The surface that the binder covered on its target, the E3 ubiquitin-protein ligase listerin from Aphidini, was made up of hydrophobic strand residues, the loops beside them and one face of a helix. Everything said here about binding, structures and outcomes alike, was derived from computed models rather than measurement.

Target sequence: MVFVQVNLYENRGILIVSYMIEETAVDITIQMANNHPLGLIKVSSDKSMINMSQWKGWLKQLALFFSHQNGSIIDGIYLWKLNITKKFDGVEECYICYSILHNSNYQLPKSACRTCHKKFHSSCLYKWFVTSNKSTCPICRNLF

Starting design, a 67-residue minibinder: SSEEELIKELEEIAKEAKSAKNKKEIKKAIKKFNKVVRKIRKQGASKRLIKTLYQTQVILIIRKLNQ

Folding the sequences together gives this model.
Amino acid sequence: MVFVQVNLYENRGILIVSYMIEETAVDITIQMANNHPLGLIKVSSDKSMINMSQWKGWLKQLALFFSHQNGSIIDGIYLWKLNITKKFDGVEECYICYSILHNSNYQLPKSACRTCHKKFHSSCLYKWFVTSNKSTCPICRNLF
Amino acid sequence: SSEEELIKELEEIAKEAKSAKNKKEIKKAIKKFNKVVRKIRKQGASKRLIKTLYQTQVILIIRKLNQ
């Protein structure tokens, strides 16, 4: 299974690096200057991902690495990959939708049942509470 | 170094990266790549050399990140 995918658009100097999480790709776009390797490197990500504070912080770290530390593109992408790997290390799927990343808001399952410790996306759990008219864990049925 | 010499260096680095068996060999290939980048910064490059540079860089990124 390919863990990281890279797409190069040579004529525009655009590099898209995709970290594959299940069926979801987390993309980072690197715009190299017209006079590369001499020019500035711009880093961006999909707008839907930028609302995640963790992703925004990693983008800022990478931008600083390229602009102020004069770091290589290879080293910068490696640091970015390490940050993502640590974030997803040991992360279990949401026990409602069985996905790590929520398919519409890209959040991790952070809401844990205090009894069985199984984790859920906050939005999945909200839907469960509303539809069941209860505040009990979907799995162990104890009060959440 | 001429552009043809730099292109041949980049192609050799790409071959080393593709055949690398461990992290040490990948790191060595990356060091050689960085030296070529510094030479290009000093002398400039045509579009042909820049495209070869980008292609070699992609191989190194893939090998570095998926090891």

The binder's second helix lay against target P37, L38 and I74. Its third helix ran from the target's loop residues E10 and N11, across V4, V6 and L8 of a strand, to the helical face bearing I74, I77, Y78 and K81. Each candidate carried one or two substitutions in the binder and was compared with the baseline, the best design up to that point.

## Candidate 1: I30Y

I30Y was predicted to be damaging. In the second helix, isoleucine had packed on target I74; tyrosine kept that contact, reached target D75 and formed a hydrogen bond with it. The added bond brought no net benefit, perhaps because the ring suited this spot less well than a compact aliphatic group.

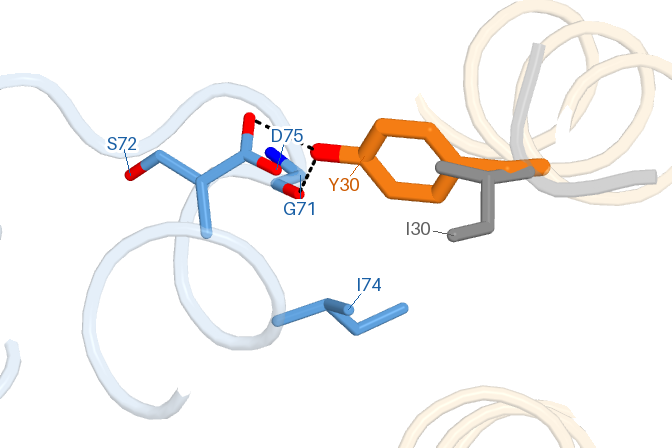
I30Y near target I74 and D75, with the old side chain in gray, the new one in orange and target residues in blue. Each close-up shows one of several predicted models, with close polar atoms joined by dashes; the text follows the consensus of the predictions, so the two can differ.

## Candidate 2: V58I+L60A

The third-helix pair V58I+L60A was also predicted to be damaging. V58 had rested on target V6 and L8, whereas isoleucine met only L8, and alanine at 60 scarcely reached target I74, which leucine had covered. Binder I61 gained contact with target V6, but Q57 lost target I74 and N66 lost its hydrogen bond to the target's V4 backbone. Crowding at 58 or thinner packing at 60 could have been responsible.

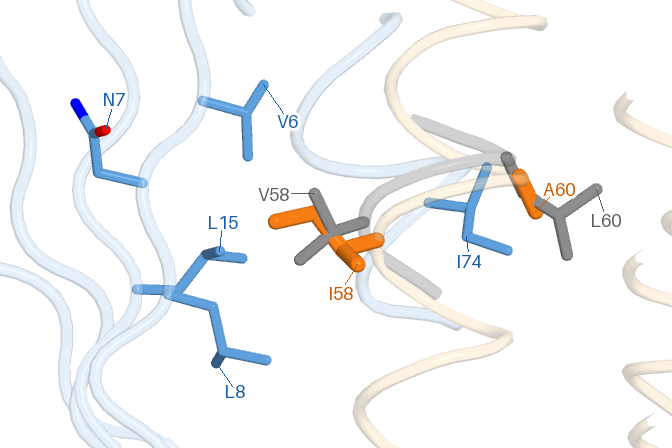
V58I+L60A beside target V6, L8 and I74.

## Candidate 3: Q55R

Q55R was predicted to be advantageous and became the baseline. Glutamine, in the third helix, had touched and hydrogen-bonded to target E10. Arginine replaced this neutral interaction with a salt bridge, and binder Y54 also came to lie against E10. Pairing a positive side chain with the acidic loop residue plausibly accounted for the gain.

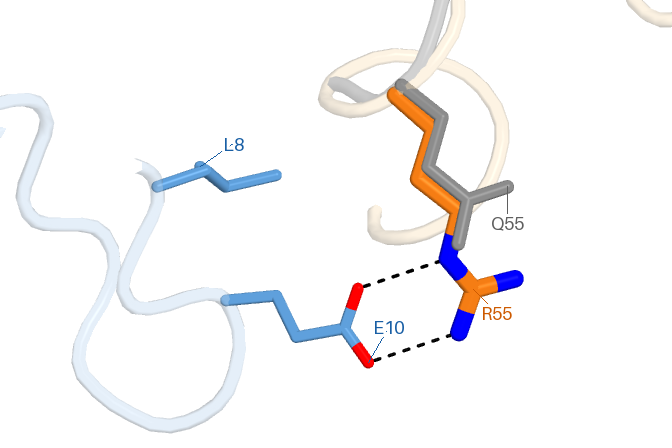
Q55R with target L8 and E10.

## Candidate 4: K51N+I61V

A damaging effect was predicted for K51N+I61V, both in the third helix. K51 had lain along target E10 and N11, hydrogen-bonding to the latter; the shorter, uncharged asparagine retained only E10. Valine at 61 still met target I74 and I77, though with less hydrophobic bulk. New contacts, from binder I50 to target N35 and from binder Y54 to the target's A33 backbone, did not compensate. Neither substitution could be blamed individually.

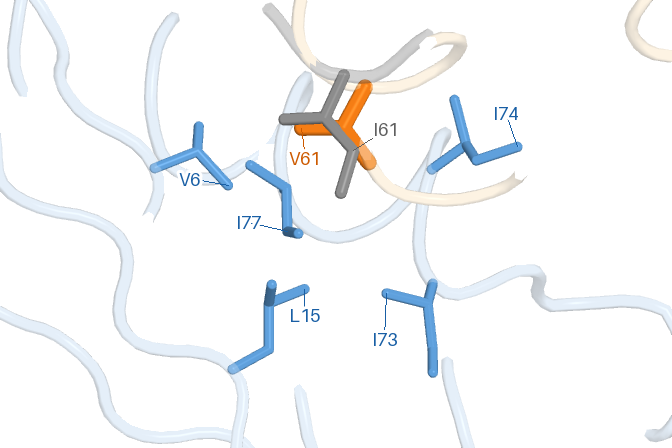
I61V among target V6, I73, I74 and I77.

## Candidate 5: V37I

V37I was predicted to be tolerated, leaving the baseline in place. Both valine and isoleucine packed from the second helix onto the ring of target P37, and the extra carbon apparently found nothing further to bury.

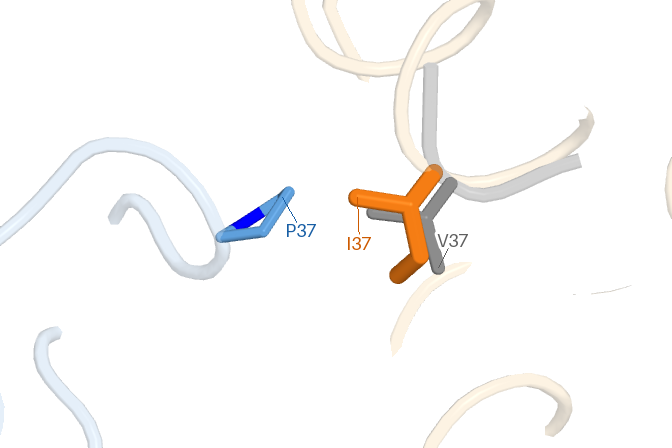
V37I against target P37.

## Candidate 6: Y54V+R55E

The models predicted Y54V+R55E to be tolerated, and the baseline was retained. Y54 had spread from the third helix over target L8, E10, G13, M32 and H36, of which valine kept only L8 and M32. Glutamate at 55 exchanged the salt bridge for a like charge near target E10, and binder K51 lost its hydrogen bond to target N11. The contacts did not explain why these losses cost so little.

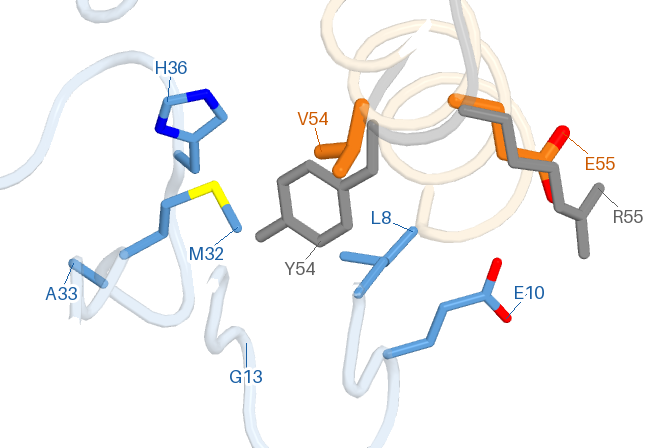
Y54V+R55E with target L8, E10, M32 and H36.

## Candidate 7: I62Y

I62Y, late in the third helix, was predicted to be tolerated and was not adopted. Isoleucine had packed on target V6, while tyrosine only grazed V4 and V6. Target P37 exchanged its contact with binder V37 for one with I50, and binder Y54 formed a hydrogen bond to the target's A33 backbone. Small gains and losses may have cancelled.

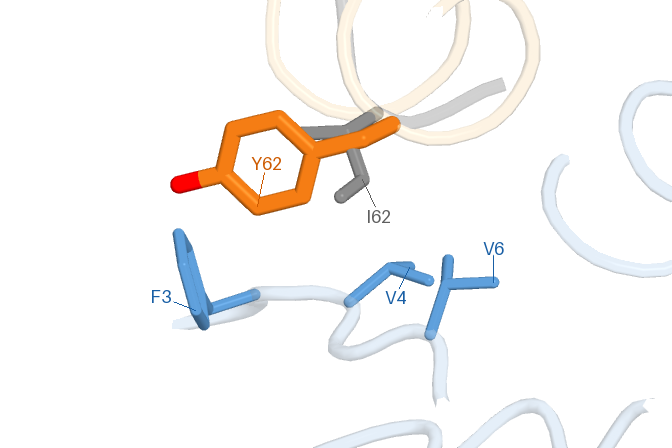
I62Y next to target F3, V4 and V6.

## Candidate 8: R41Y

No appreciable change was predicted for R41Y, so the baseline stood. Arginine in the second helix had packed on target P37 and L38, and tyrosine did the same. This suggested that nonpolar surface, which either side chain could supply, mattered more here than charge.

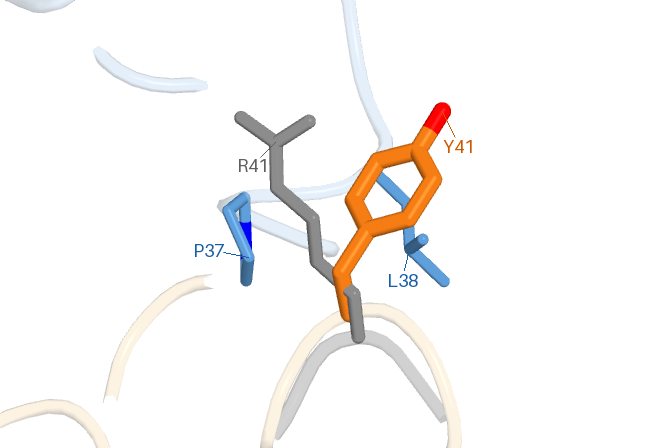
R41Y over target P37 and L38.

## Candidate 9: R41K+I50S

R41K+I50S was likewise predicted to be tolerated and was set aside. Lysine preserved arginine's contacts with target P37 and L38 and added a hydrogen bond to target N70. In the third helix, I50 had only brushed target H36 and P37, whereas serine hydrogen-bonded to the H36 backbone. Binder L53 reached target H36 and Y54 bonded to the target's A33 backbone, but Q57 lost target I74, which may have offset these additions.

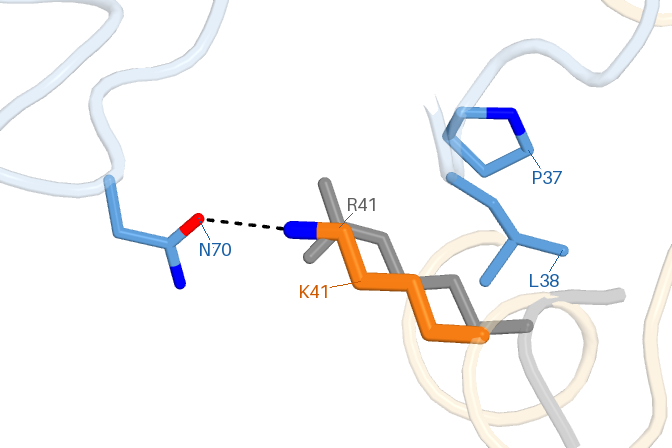
R41K with target P37, L38 and N70.

## Candidate 10: Y54F+N66P

Y54F+N66P was predicted to be severely damaging. No reliable binding arrangement emerged, so the new contacts could not be described. Phenylalanine removed the hydroxyl of Y54, which had lain among target L8, E10, G13, M32 and H36. Proline, at the end of the third helix, removed the amide side chain of N66, a residue that had hydrogen-bonded to the target's V4 backbone, and could also have distorted the helix. Because valine at 54 had been tolerated in another pair, proline was the likelier cause, although this was not isolated.

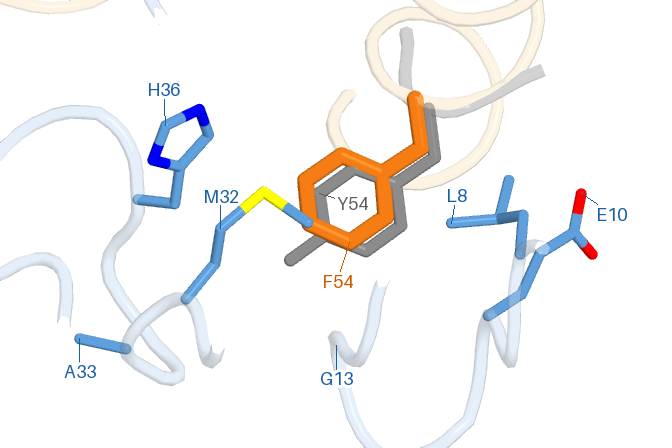
Y54F with target L8, E10, M32 and H36.

## Candidate 11: V58A

For V58A the predicted effect was advantageous, and it joined Q55R in the baseline. Alanine kept valine's contact with target L8 but gave up V6, which binder I61 now touched, while binder Y54 hydrogen-bonded to the target's A33 backbone. Both new contacts had also appeared in candidates that brought no gain. A smaller side chain may simply have let the helix sit more comfortably on the strand, a reading consistent with the loss seen in the pair containing V58I.

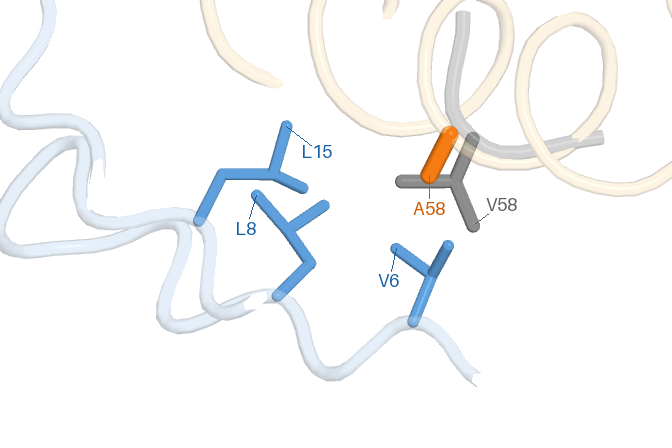
V58A facing target V6, L8 and L15.

## Candidate 12: R41K

Tested alone, R41K was predicted to be tolerated and was not retained. Arginine in this baseline packed only on target L38, and lysine reached both P37 and L38. As with tyrosine, the identity of this long side chain seemed to matter little.

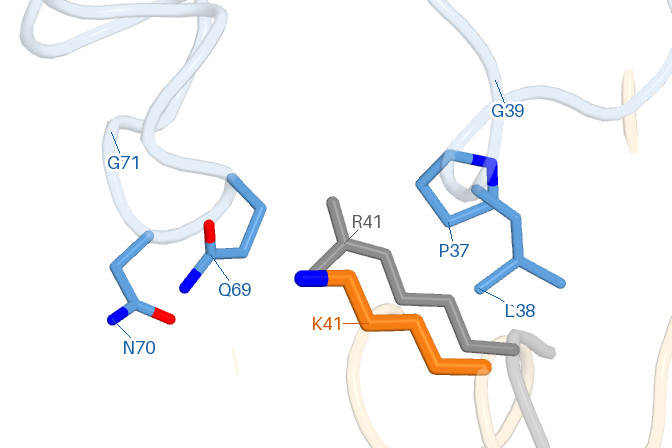
R41K near target P37, L38 and N70.

## Candidate 13: A45Q+Y54E

The prediction for A45Q+Y54E was strongly damaging. A45, in the loop before the third helix, had made no stable target contact, and glutamine merely skimmed target N35 through L38. Glutamate at 54 still met target L8 and M32 but lost tyrosine's contact with G13 and its bond to the A33 backbone; binder K51 also parted from target N11. A carboxylate against hydrophobic residues would be costly where valine was not, although an effect of A45Q could not be excluded.

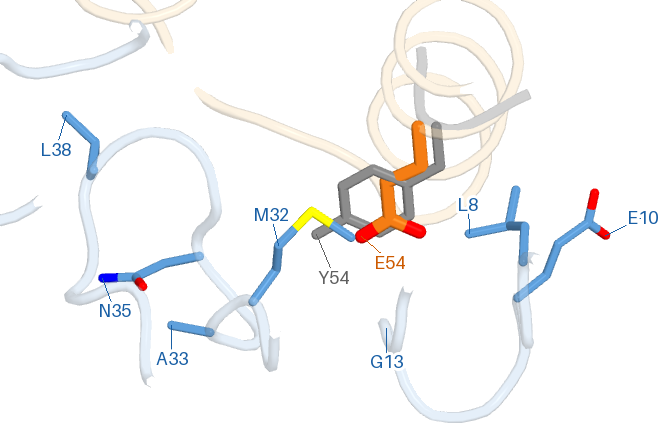
Y54E with target L8, G13, M32 and A33.

## Candidate 14: K64I

K64I on its own was predicted to be highly damaging. Near the end of the third helix, lysine had stretched across target I74 and Y78, whereas isoleucine touched only Y78. That change seemed too small to explain so large a loss. Lysine's reach, its charge or its greater compatibility with a helix might all have contributed.

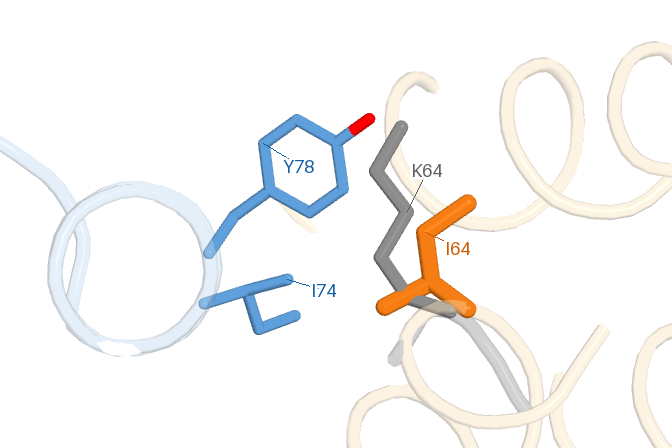
K64I beside target I74 and Y78.

## Candidate 15: I50S+I62Y

I50S+I62Y was predicted to be advantageous and was carried into the baseline. Isoleucine at 50 had only packed on target H36; serine lay against N35 and H36 and hydrogen-bonded to the backbone of N34 and H36. Tyrosine at 62 kept isoleucine's contact with target V6. Binder K47 newly engaged target N34 and the N11 backbone, and binder L53 met target H36, while K51 stopped packing on target N11 and I61 left target V6.

A small hydroxyl side chain plausibly suited the exposed backbone of this loop. However, each substitution had appeared in a neutral candidate before V58A was adopted, so the gain could not be assigned to either alone.

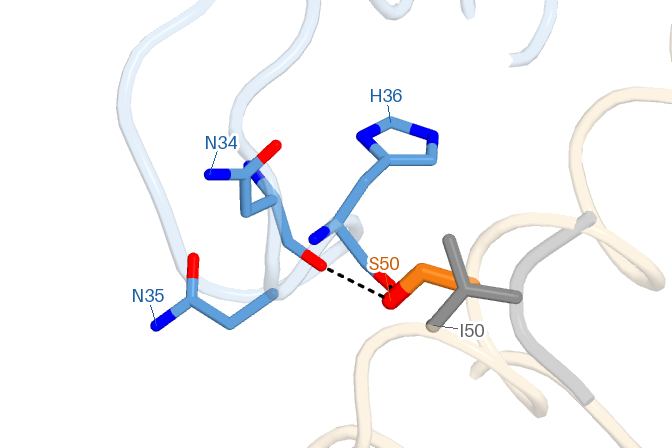
I50S against target N34, N35 and H36.

## Candidate 16: K47N

K47N, at the start of the third helix, was predicted to be tolerated and left the baseline unchanged. Lysine had packed on target N34 and hydrogen-bonded to both N34 and the N11 backbone. Asparagine made only a bond to the N34 backbone, and binder K51 lost contact with target E10. Lysine's bridge between the two loops therefore appeared dispensable.

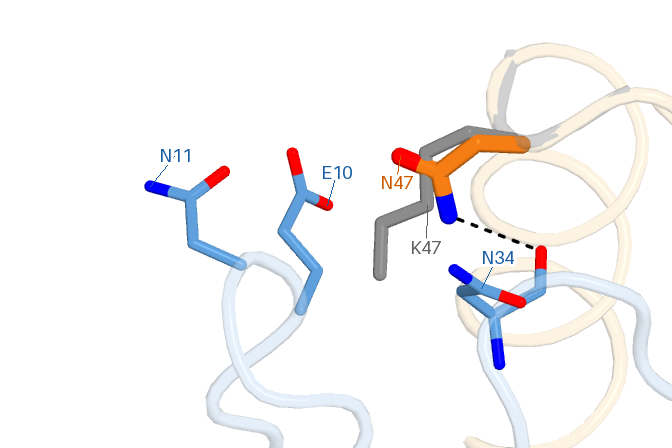
K47N with target E10, N11 and N34.

## Candidate 17: V37D+R55E

The combination V37D+R55E was predicted to be damaging. Aspartate lost valine's hold on target P37, and glutamate, though still touching target L8, put a like charge in place of the salt bridge to E10. Binder R41 lost its bond to the target's P37 backbone, and K47 lost its bond to target N11 and its packing on target N34. Since R55E had been tolerated alongside Y54V, placing a charge at hydrophobic position 37 may have mattered more, but the two effects were not separated.

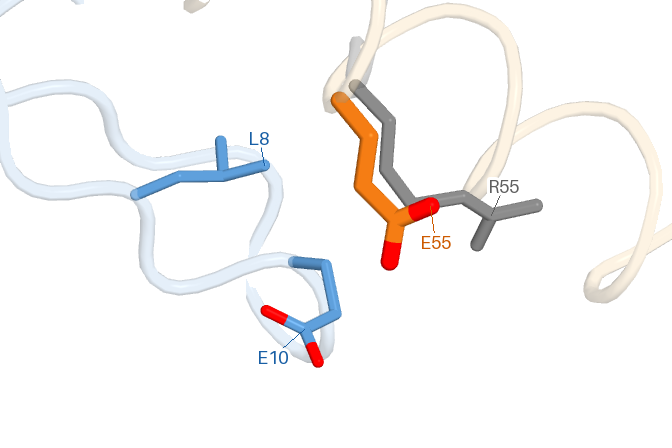
R55E near target L8 and E10.

## The resulting design

The best design was candidate 15, which carried I50S+Q55R+V58A+I62Y. It was predicted to be far better than the starting design, and its interface was modelled with confidence.

Final sequence: SSEEELIKELEEIAKEAKSAKNKKEIKKAIKKFNKVVRKIRKQGASKRLSKTLYRTQAILIYRKLNQ

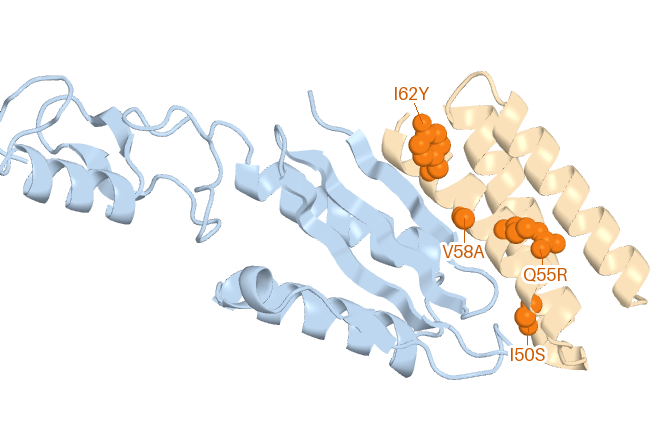
The final complex, with the target in pale blue, the binder in pale orange and side chains that differ from the start as orange spheres.

The predictions favored a largely nonpolar face against the target's helix and strand. Binder I30, F33, Q57, L60 and I61 covered target I74, while K64 and L65 met target Y78 and N66 bonded to the target's V4 backbone. They also favored a small residue at 58 over target L8, aliphatic side chains at 37 against target P37, and lysine at 64. Position 54 lay on target L8 and M32, where tyrosine made the widest contacts and valine was accepted in one pair.

Toward the target's loops, the predictions favored polar partners: arginine at 55 for E10, lysine at 51 for N11 and, in combination with tyrosine at 62, serine at 50 for the backbone of N34 and H36. Positions 41 and 47 were permissive. The models argued against tyrosine at 30 and isoleucine at 64 and, on the weaker evidence of paired substitutions, against acidic residues at 37 or 54, proline at 66, added bulk at 58 and shorter side chains at 51, 60 or 61.